# Designing a minibinder against an alginate lyase 2 domain-containing protein

The target is an alginate lyase 2 domain-containing protein from seed plants (Spermatophyta).

Target sequence, possibly one domain of the protein: MPSVRRRRCGVETRIFALGYDYTSGVWQFEGNFYVPQGSSGVIIMQIHGAATEATTLQLRVYNGDLKYYGNNVVASNIYDKWLRLNVIHNVGAGKVTIFIDGEQKLVVNGHGRANFYFKYGVYGALSASSNYMESRWKEVKLFKK

Starting minibinder sequence: MDDVRIIANLRPDGTLTLTIERSDGARVTGSVRLTGESPEEQAEIFSRYFDRVVREFERARAR

A model of the two together, with the target as the first chain:
């Protein structure tokens, strides 16, 4: 289970995690998400920022699978139910750890130094995306160790 | 408990419509043309526009 739920003076938790840019530290995104059937080729959550790329993390939905970009399956059969997502970004270690319903699913390397922020919503991969894209989110929180 | 629903529709003419709504009825809707020459440019337009719409939604919600 992710246990990094400390808050610093001046850090606010919002439904959308915009406005909390970071370049260092250990940060955690937590949120419950729901994707109705019919949304495919869609990015629902990201860590924006990387040394030479746009992002350090993309979580995409393809035909009921939640994937790390287009590859590693993080969770299957994700349509039409609420799931809890936790993502821990340890900038100093260059690591991103992904949890679904409290269970660790994947650890990946970061993509270099940048100004980072978490994003969630719907973003098309722009190839193979469905024309209709939807995600729902509740209880989204941001933590800093 | 406030659910947020985010919906994007890509129209045949390349217009992206983005709607963000909260379960209590708060809502913002906007559109942008994805006119960039490359998928990368189009994704940047989408991302920037999404960030703008989110900021507008957050401002309305704070009331």

All structures and binding outcomes here are computed predictions, and none comes from an experiment.

## The binder's helix

Step 1 swaps binder Glu58 to Leu, and the takeaway is that predicted binding holds steady. On the helix, glutamate only grazes target Arg14 and Ile15, while leucine rests against target Phe16. The added hydrophobic contact brings no clear benefit, so the starting design remains the incumbent, the best design so far and the basis for the next swap.

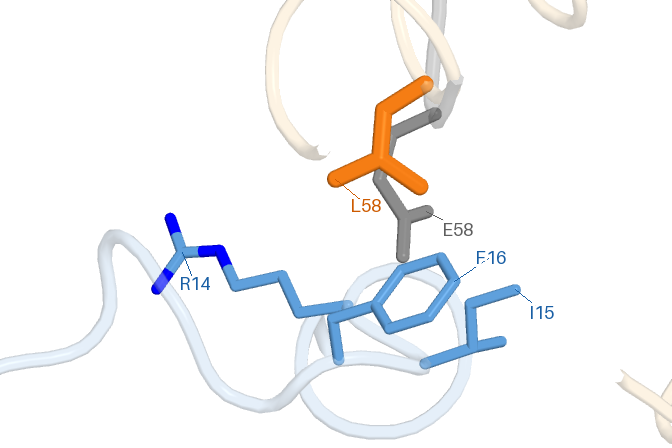
Glu58 to Leu beside target Arg14, Ile15 and Phe16, with the old side chain in gray, the new one in orange and target residues in blue. Only one of the repeated predictions is pictured each time, with dashes for its possible hydrogen bonds; the text follows the consensus of the predictions, so the two can differ.

Step 2 pairs Phe46 to Ser with Ser47 to Tyr. With both in place, predicted binding is weaker than the incumbent's. Phe46 lies against target Val122 and Tyr123, and Ser47 hydrogen-bonds to target Lys119, but neither replacement keeps a stable contact. The binder shifts, and its Asp51 loses a salt bridge to target Lys119. Either swap could be responsible, and both are dropped.

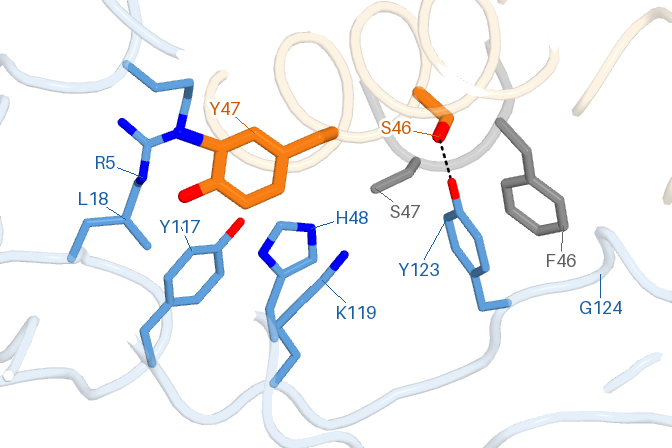
Phe46 to Ser and Ser47 to Tyr, with target residues including Leu18, Lys119 and Tyr123.

In terms of predicted binding, step 3, Arg61 to Gly, is neither a gain nor a loss. Neither residue engages the target consistently from this helix position. Elsewhere, binder Ser47 loses its hydrogen bond to target Lys119, which suggests that the bond is dispensable. The incumbent stays.

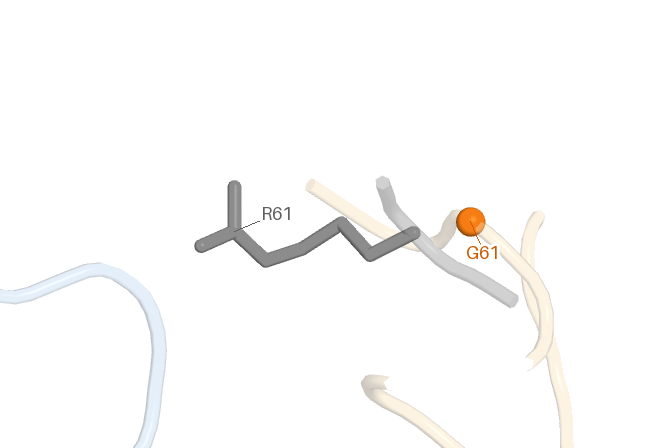
Arg61 to Gly, with the old binder overlaid on the new pose and no target residue near enough to draw.

## The first strand and the neighboring helix face

Step 4, Ile6 to Phe, appears to improve modelled binding. This position sits in the binder's first strand, which pairs with a target strand through backbone hydrogen bonds. Both residues bond this way to target Ser135 and touch target Gly121 and Val122. Phenylalanine gives up target Phe16 but reaches target Ile15, Tyr120 and Trp137, so its ring probably fills this hydrophobic site more fully. Binder Glu58 also settles against target Arg14 and hydrogen-bonds to the backbone of target Ile15. This design becomes the incumbent.

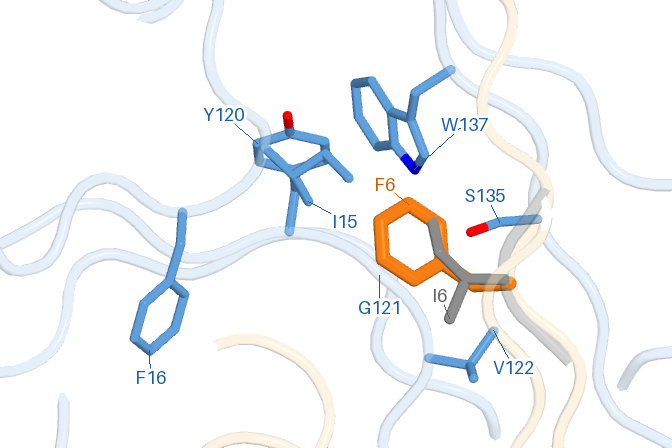
Ile6 to Phe among target Ile15, Phe16, Tyr120, Gly121, Val122, Ser135 and Trp137.

Note that step 5, Asn9 to Arg, leaves predicted affinity as is. Asparagine brushes target Asn131 and Tyr132 from the first strand, while the longer arginine lies against that tyrosine. The closer contact seems to add little, and Asn9 stays.

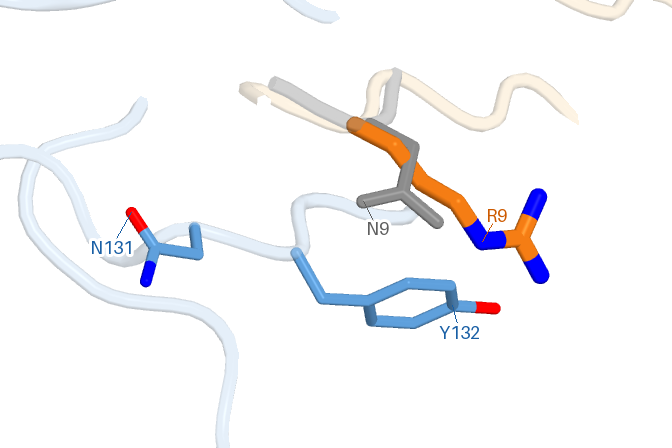
Asn9 to Arg beside target Asn131 and Tyr132.

Step 6 combines Asn9 to Ser with Ser47 to Gly, and the takeaway is that computed binding holds steady. Ser9 touches target Asn131 and Tyr132 as lightly as asparagine does. Gly47 only skims target Tyr123 and has no hydroxyl to offer target Lys119, again suggesting that this hydrogen bond matters little. Neither swap is kept.

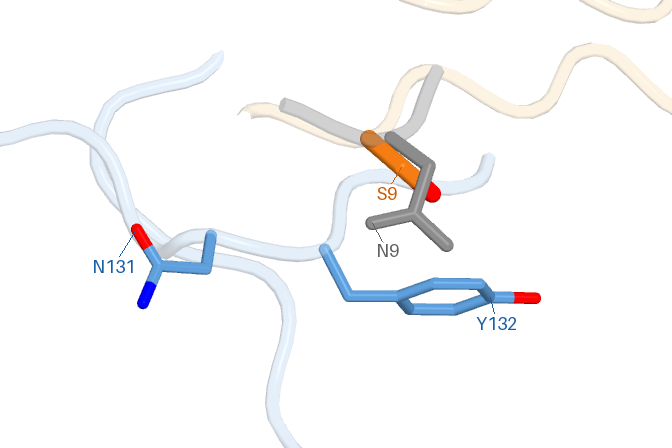
Asn9 to Ser beside target Asn131 and Tyr132.

Step 7 swaps Val54 to Ala. With alanine in place, predicted binding is stronger than the incumbent's. Valine meets target Phe16 from the helix, whereas alanine meets both target Ile15 and Phe16, and binder Phe50 now reaches that isoleucine too. A plausible reading is that the smaller side chain lets the helix sit more snugly, and alanine's preference for helices may also help. Ala54 joins Phe6 in the incumbent.

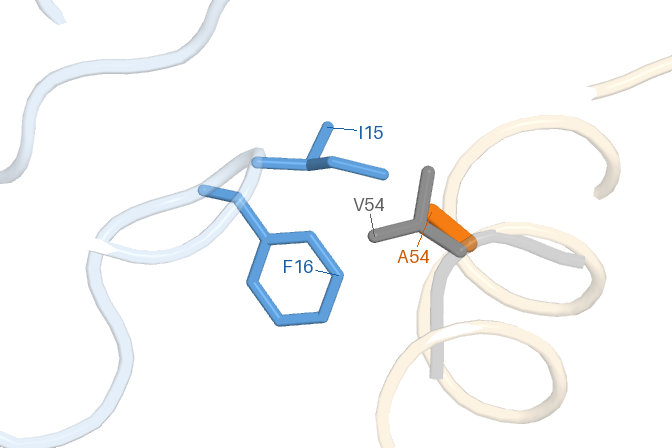
Val54 to Ala beside target Ile15 and Phe16.

In terms of predicted binding, step 8, Phe46 to Lys, is a large setback. The phenylalanine ring lies against target Val122, Tyr123, Gly124 and Met133, while lysine only grazes target Gly124 and Ala125. Binder Phe50 and Ala54 lose some packing as well. A flexible, charged side chain probably suits this largely nonpolar patch poorly, with effects that spread along the helix. Phe46 stays.

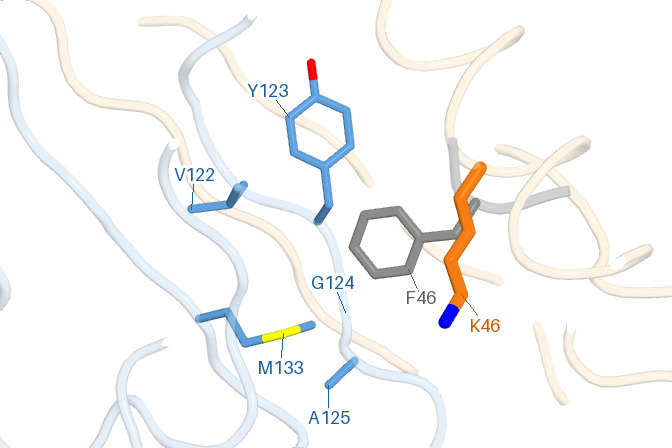
Phe46 to Lys near target Val122, Tyr123, Gly124, Ala125 and Met133.

Step 9, Phe6 to Ile, appears to impair modelled binding. Restoring the original residue preserves the backbone bond to target Ser135 and contact with target Gly121 and Val122, but forfeits target Ile15, Tyr120 and Trp137. The reversal supports the idea that reaching those residues matters, and Phe6 is retained.

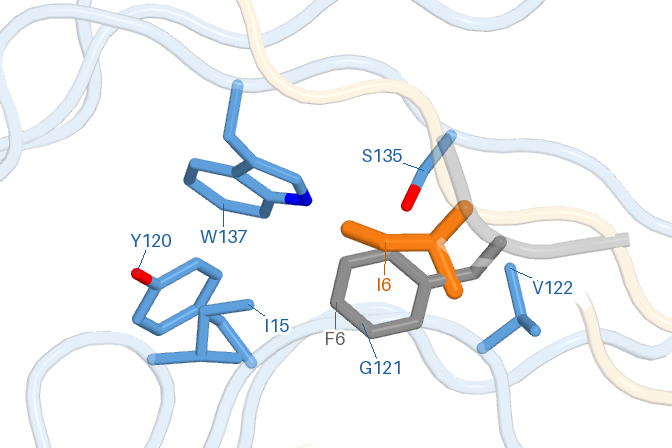
Phe6 to Ile among target Ile15, Tyr120, Gly121, Val122, Ser135 and Trp137.

Step 10 pairs Phe46 to Ile with Glu58 to Lys. Note that together they greatly weaken predicted affinity. Of the ring's partners, Ile46 keeps only target Tyr123. Glu58 has a salt bridge to target Arg14 and a hydrogen bond to the backbone of target Ile15; lysine loses both and lies against target Glu12 and Thr13. Poorer packing and charge reversal could each contribute, and this step cannot separate them. Both swaps are dropped.

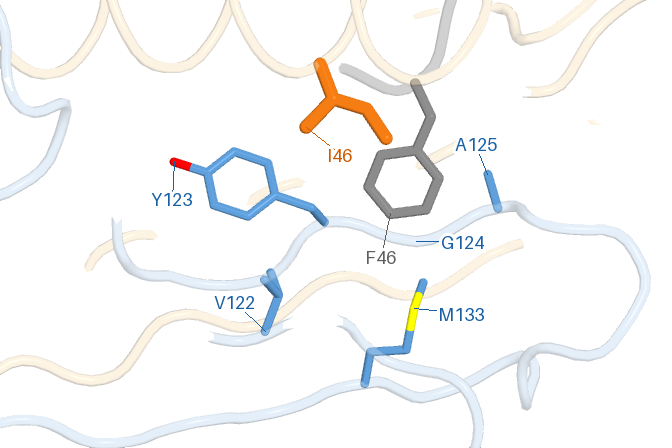
Phe46 to Ile near target Val122, Tyr123, Gly124, Ala125 and Met133.

For step 11, Arg61 to Glu, the takeaway is that predicted binding holds steady. In the incumbent, Arg61 sits near target Arg14, another positive charge. Glutamate removes that pairing but makes no lasting contact of its own, so any repulsion is probably minor. Arg61 stays.

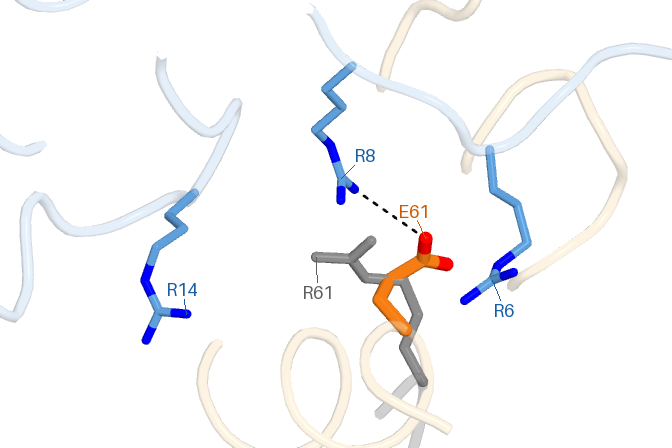
Arg61 to Glu with target Arg6, Arg8 and Arg14.

Step 12 swaps Phe6 to Val. With valine in place, computed binding is weaker than the incumbent's. Valine keeps the backbone bond and touches target Phe16 and Gly121, but loses target Ile15, Tyr120, Val122 and Trp137. Like isoleucine, it branches close to the backbone and generally suits a strand, yet seems too short for this site. Phe6 stays.

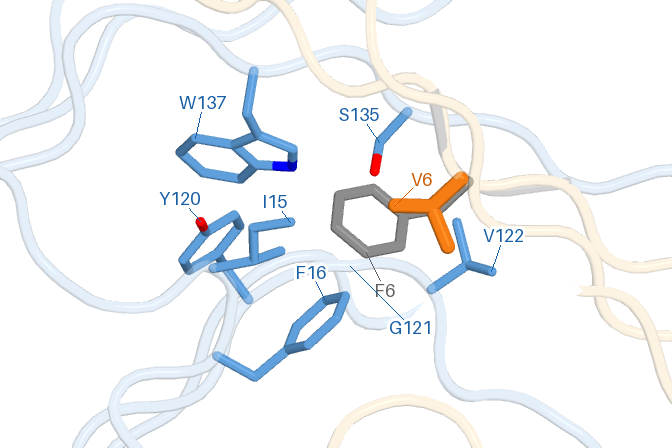
Phe6 to Val among target residues including Ile15, Phe16, Tyr120, Gly121 and Trp137.

Step 13 combines Leu10 to Ile with Ser47 to Asn. In terms of predicted binding, the pair improves on the incumbent. In the first strand, Ile10 keeps leucine's backbone bond to target Asn131 and adds hydrophobic contact with target Met133. On the helix, Asn47 rests against target Tyr123, as serine does in the incumbent, and adds a hydrogen bond to the backbone of target Gly124. Binder Phe46 loses touch with target Val122. Either swap may supply the gain, and both are carried forward.

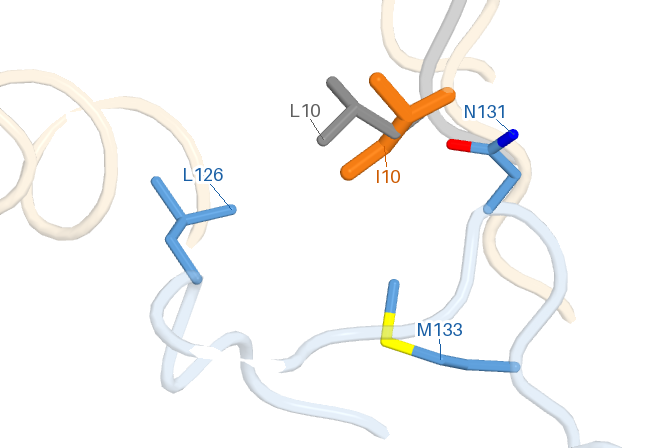
Leu10 to Ile near target Leu126, Asn131 and Met133.

## Side chains along the paired strands

Step 14, Phe6 to Met, appears to have no effect on modelled binding. Methionine keeps the backbone bond and all of the ring's partners: target Ile15, Tyr120, Gly121, Val122 and Trp137. Set beside isoleucine and valine, this suggests that the site needs hydrophobic reach more than aromaticity. The incumbent keeps Phe6.

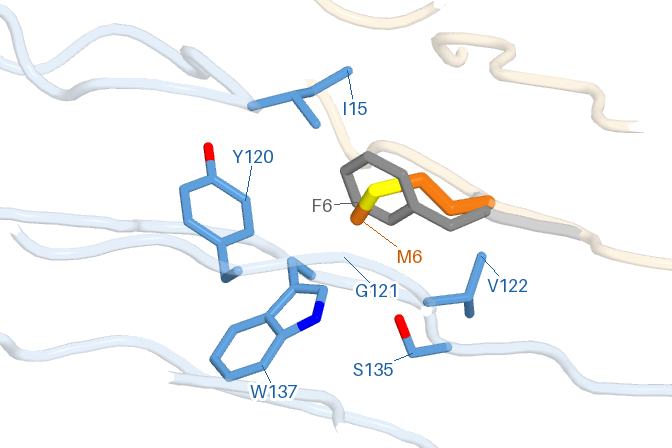
Phe6 to Met among target Ile15, Tyr120, Gly121, Val122, Ser135 and Trp137.

Note that step 15, Ile7 to His, leaves expected affinity as is. Both side chains lie against target Tyr132 and Glu134, so this position seems to tolerate a more polar residue. Binder Arg5 gains a hydrogen bond to target Tyr132 without evident benefit. Ile7 stays.

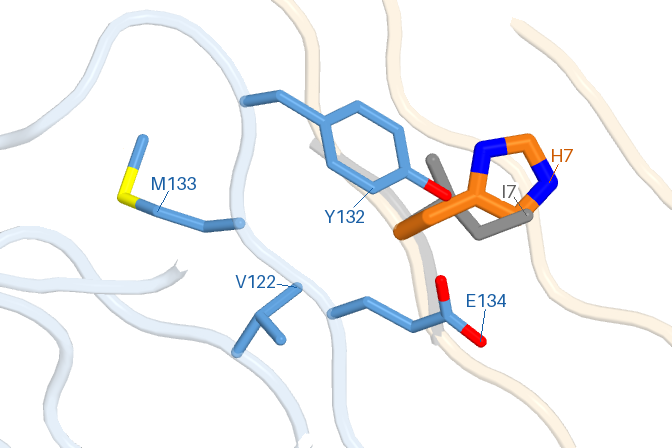
Ile7 to His near target Val122, Tyr132, Met133 and Glu134.

For step 16, Arg5 to Met, the takeaway is that predicted binding deteriorates sharply. Binder Arg5 lies against target Glu134 and Arg136, forming a salt bridge with the glutamate despite the like charge nearby. Methionine instead touches target Trp82 and Arg136, and the binder adopts a different pose. The salt bridge may therefore help align the paired strands. Arg5 is retained.

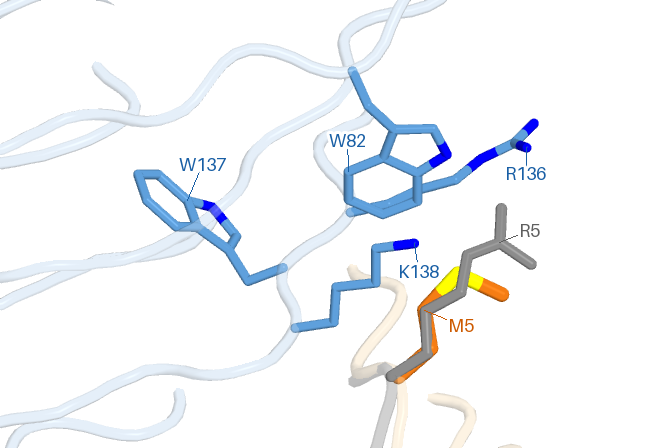
Arg5 to Met, with the old binder overlaid on the new pose, near target Trp82, Arg136, Trp137 and Lys138.

Step 17 swaps Asn9 to His. With histidine in place, predicted binding is about the same as the incumbent's. Its ring rests on target Tyr132, where asparagine makes only glancing contact. As with arginine, reaching this tyrosine seems to earn little, and Asn9 stays.

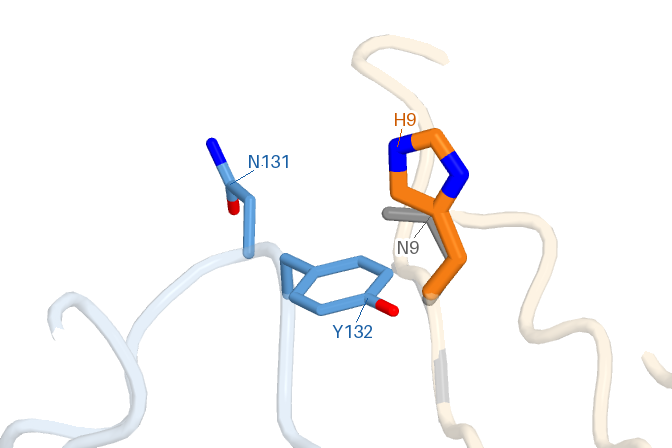
Asn9 to His beside target Asn131 and Tyr132.

In terms of computed binding, step 18, Ile7 to Tyr, is neither a gain nor a loss. Tyrosine keeps isoleucine's contacts with target Tyr132 and Glu134. Binder Arg5 again bonds to target Tyr132, while binder Ala8 loses its packing against target Met133. Position 7 seems to accommodate a ring without rewarding it, and the incumbent is unchanged.

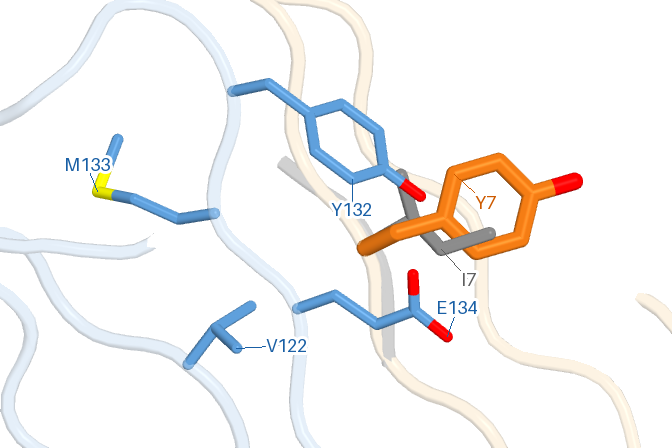
Ile7 to Tyr near target Val122, Tyr132, Met133 and Glu134.

## A loop beside the interface

Step 19, Leu34 to Arg, appears to impair modelled binding. Neither residue holds a stable target contact from this binder loop. Elsewhere, binder Phe46 and Glu58 actually gain contact with target Val122 and Phe16, respectively, so the contacts do not explain the loss. Leu34 stays.

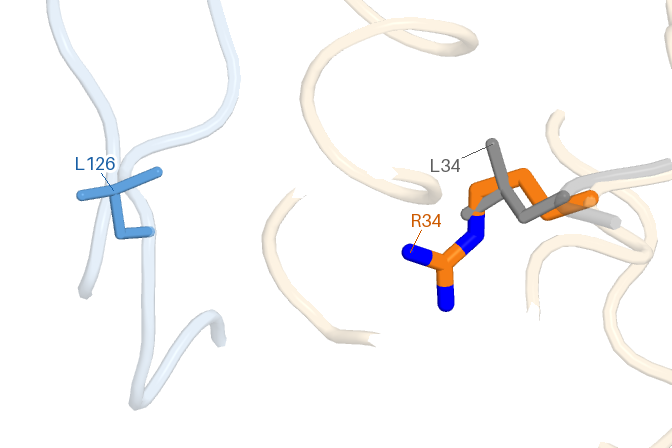
Leu34 to Arg with target Leu126.

## The whole interface

The best design overall is the incumbent from step 13, carrying Ile6 to Phe, Leu10 to Ile, Ser47 to Asn and Val54 to Ala. It is predicted to bind far better than the starting design, and its interface is modelled with confidence.

Final sequence: MDDVRFIANIRPDGTLTLTIERSDGARVTGSVRLTGESPEEQAEIFNRYFDRVAREFERARAR

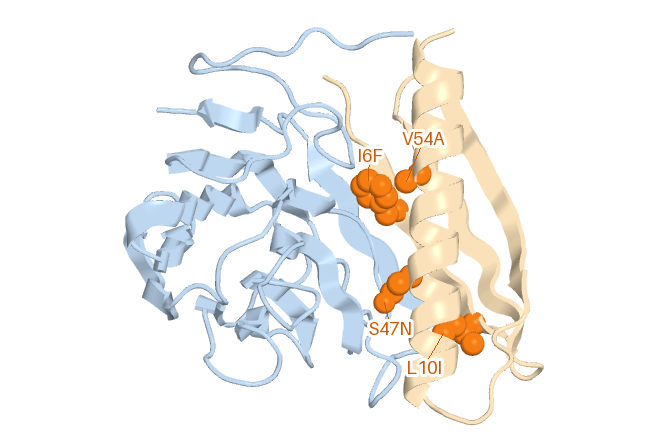
The final complex, with the target in pale blue, the binder in pale orange and side chains that differ from the start as orange spheres.

The predictions favor a binder strand whose backbone pairs with the target from Asn131 to Trp137. On that strand, they favor arginine at position 5, opposite target Glu134, and a hydrophobic side chain at position 6 long enough to reach target Tyr120 and Trp137, either phenylalanine or methionine. Binder positions 7 and 9 tolerate every swap tried.

On the binder's helix, they favor phenylalanine at 46 and a small alanine at 54, facing target Ile15 and Phe16. Binder Asn47 and Ile10 are favored as a pair. Binder Phe50 and Asp51 supply packing and a salt bridge to target Lys119, respectively, though neither is varied, and position 61 seems to matter little.

The predictions argue against short, branched side chains at binder position 6, losing the salt bridge at 5, lysine at 46 and arginine at 34. Serine or isoleucine at 46, tyrosine at 47 and lysine at 58 also warrant caution, although the evidence against them comes only from paired swaps.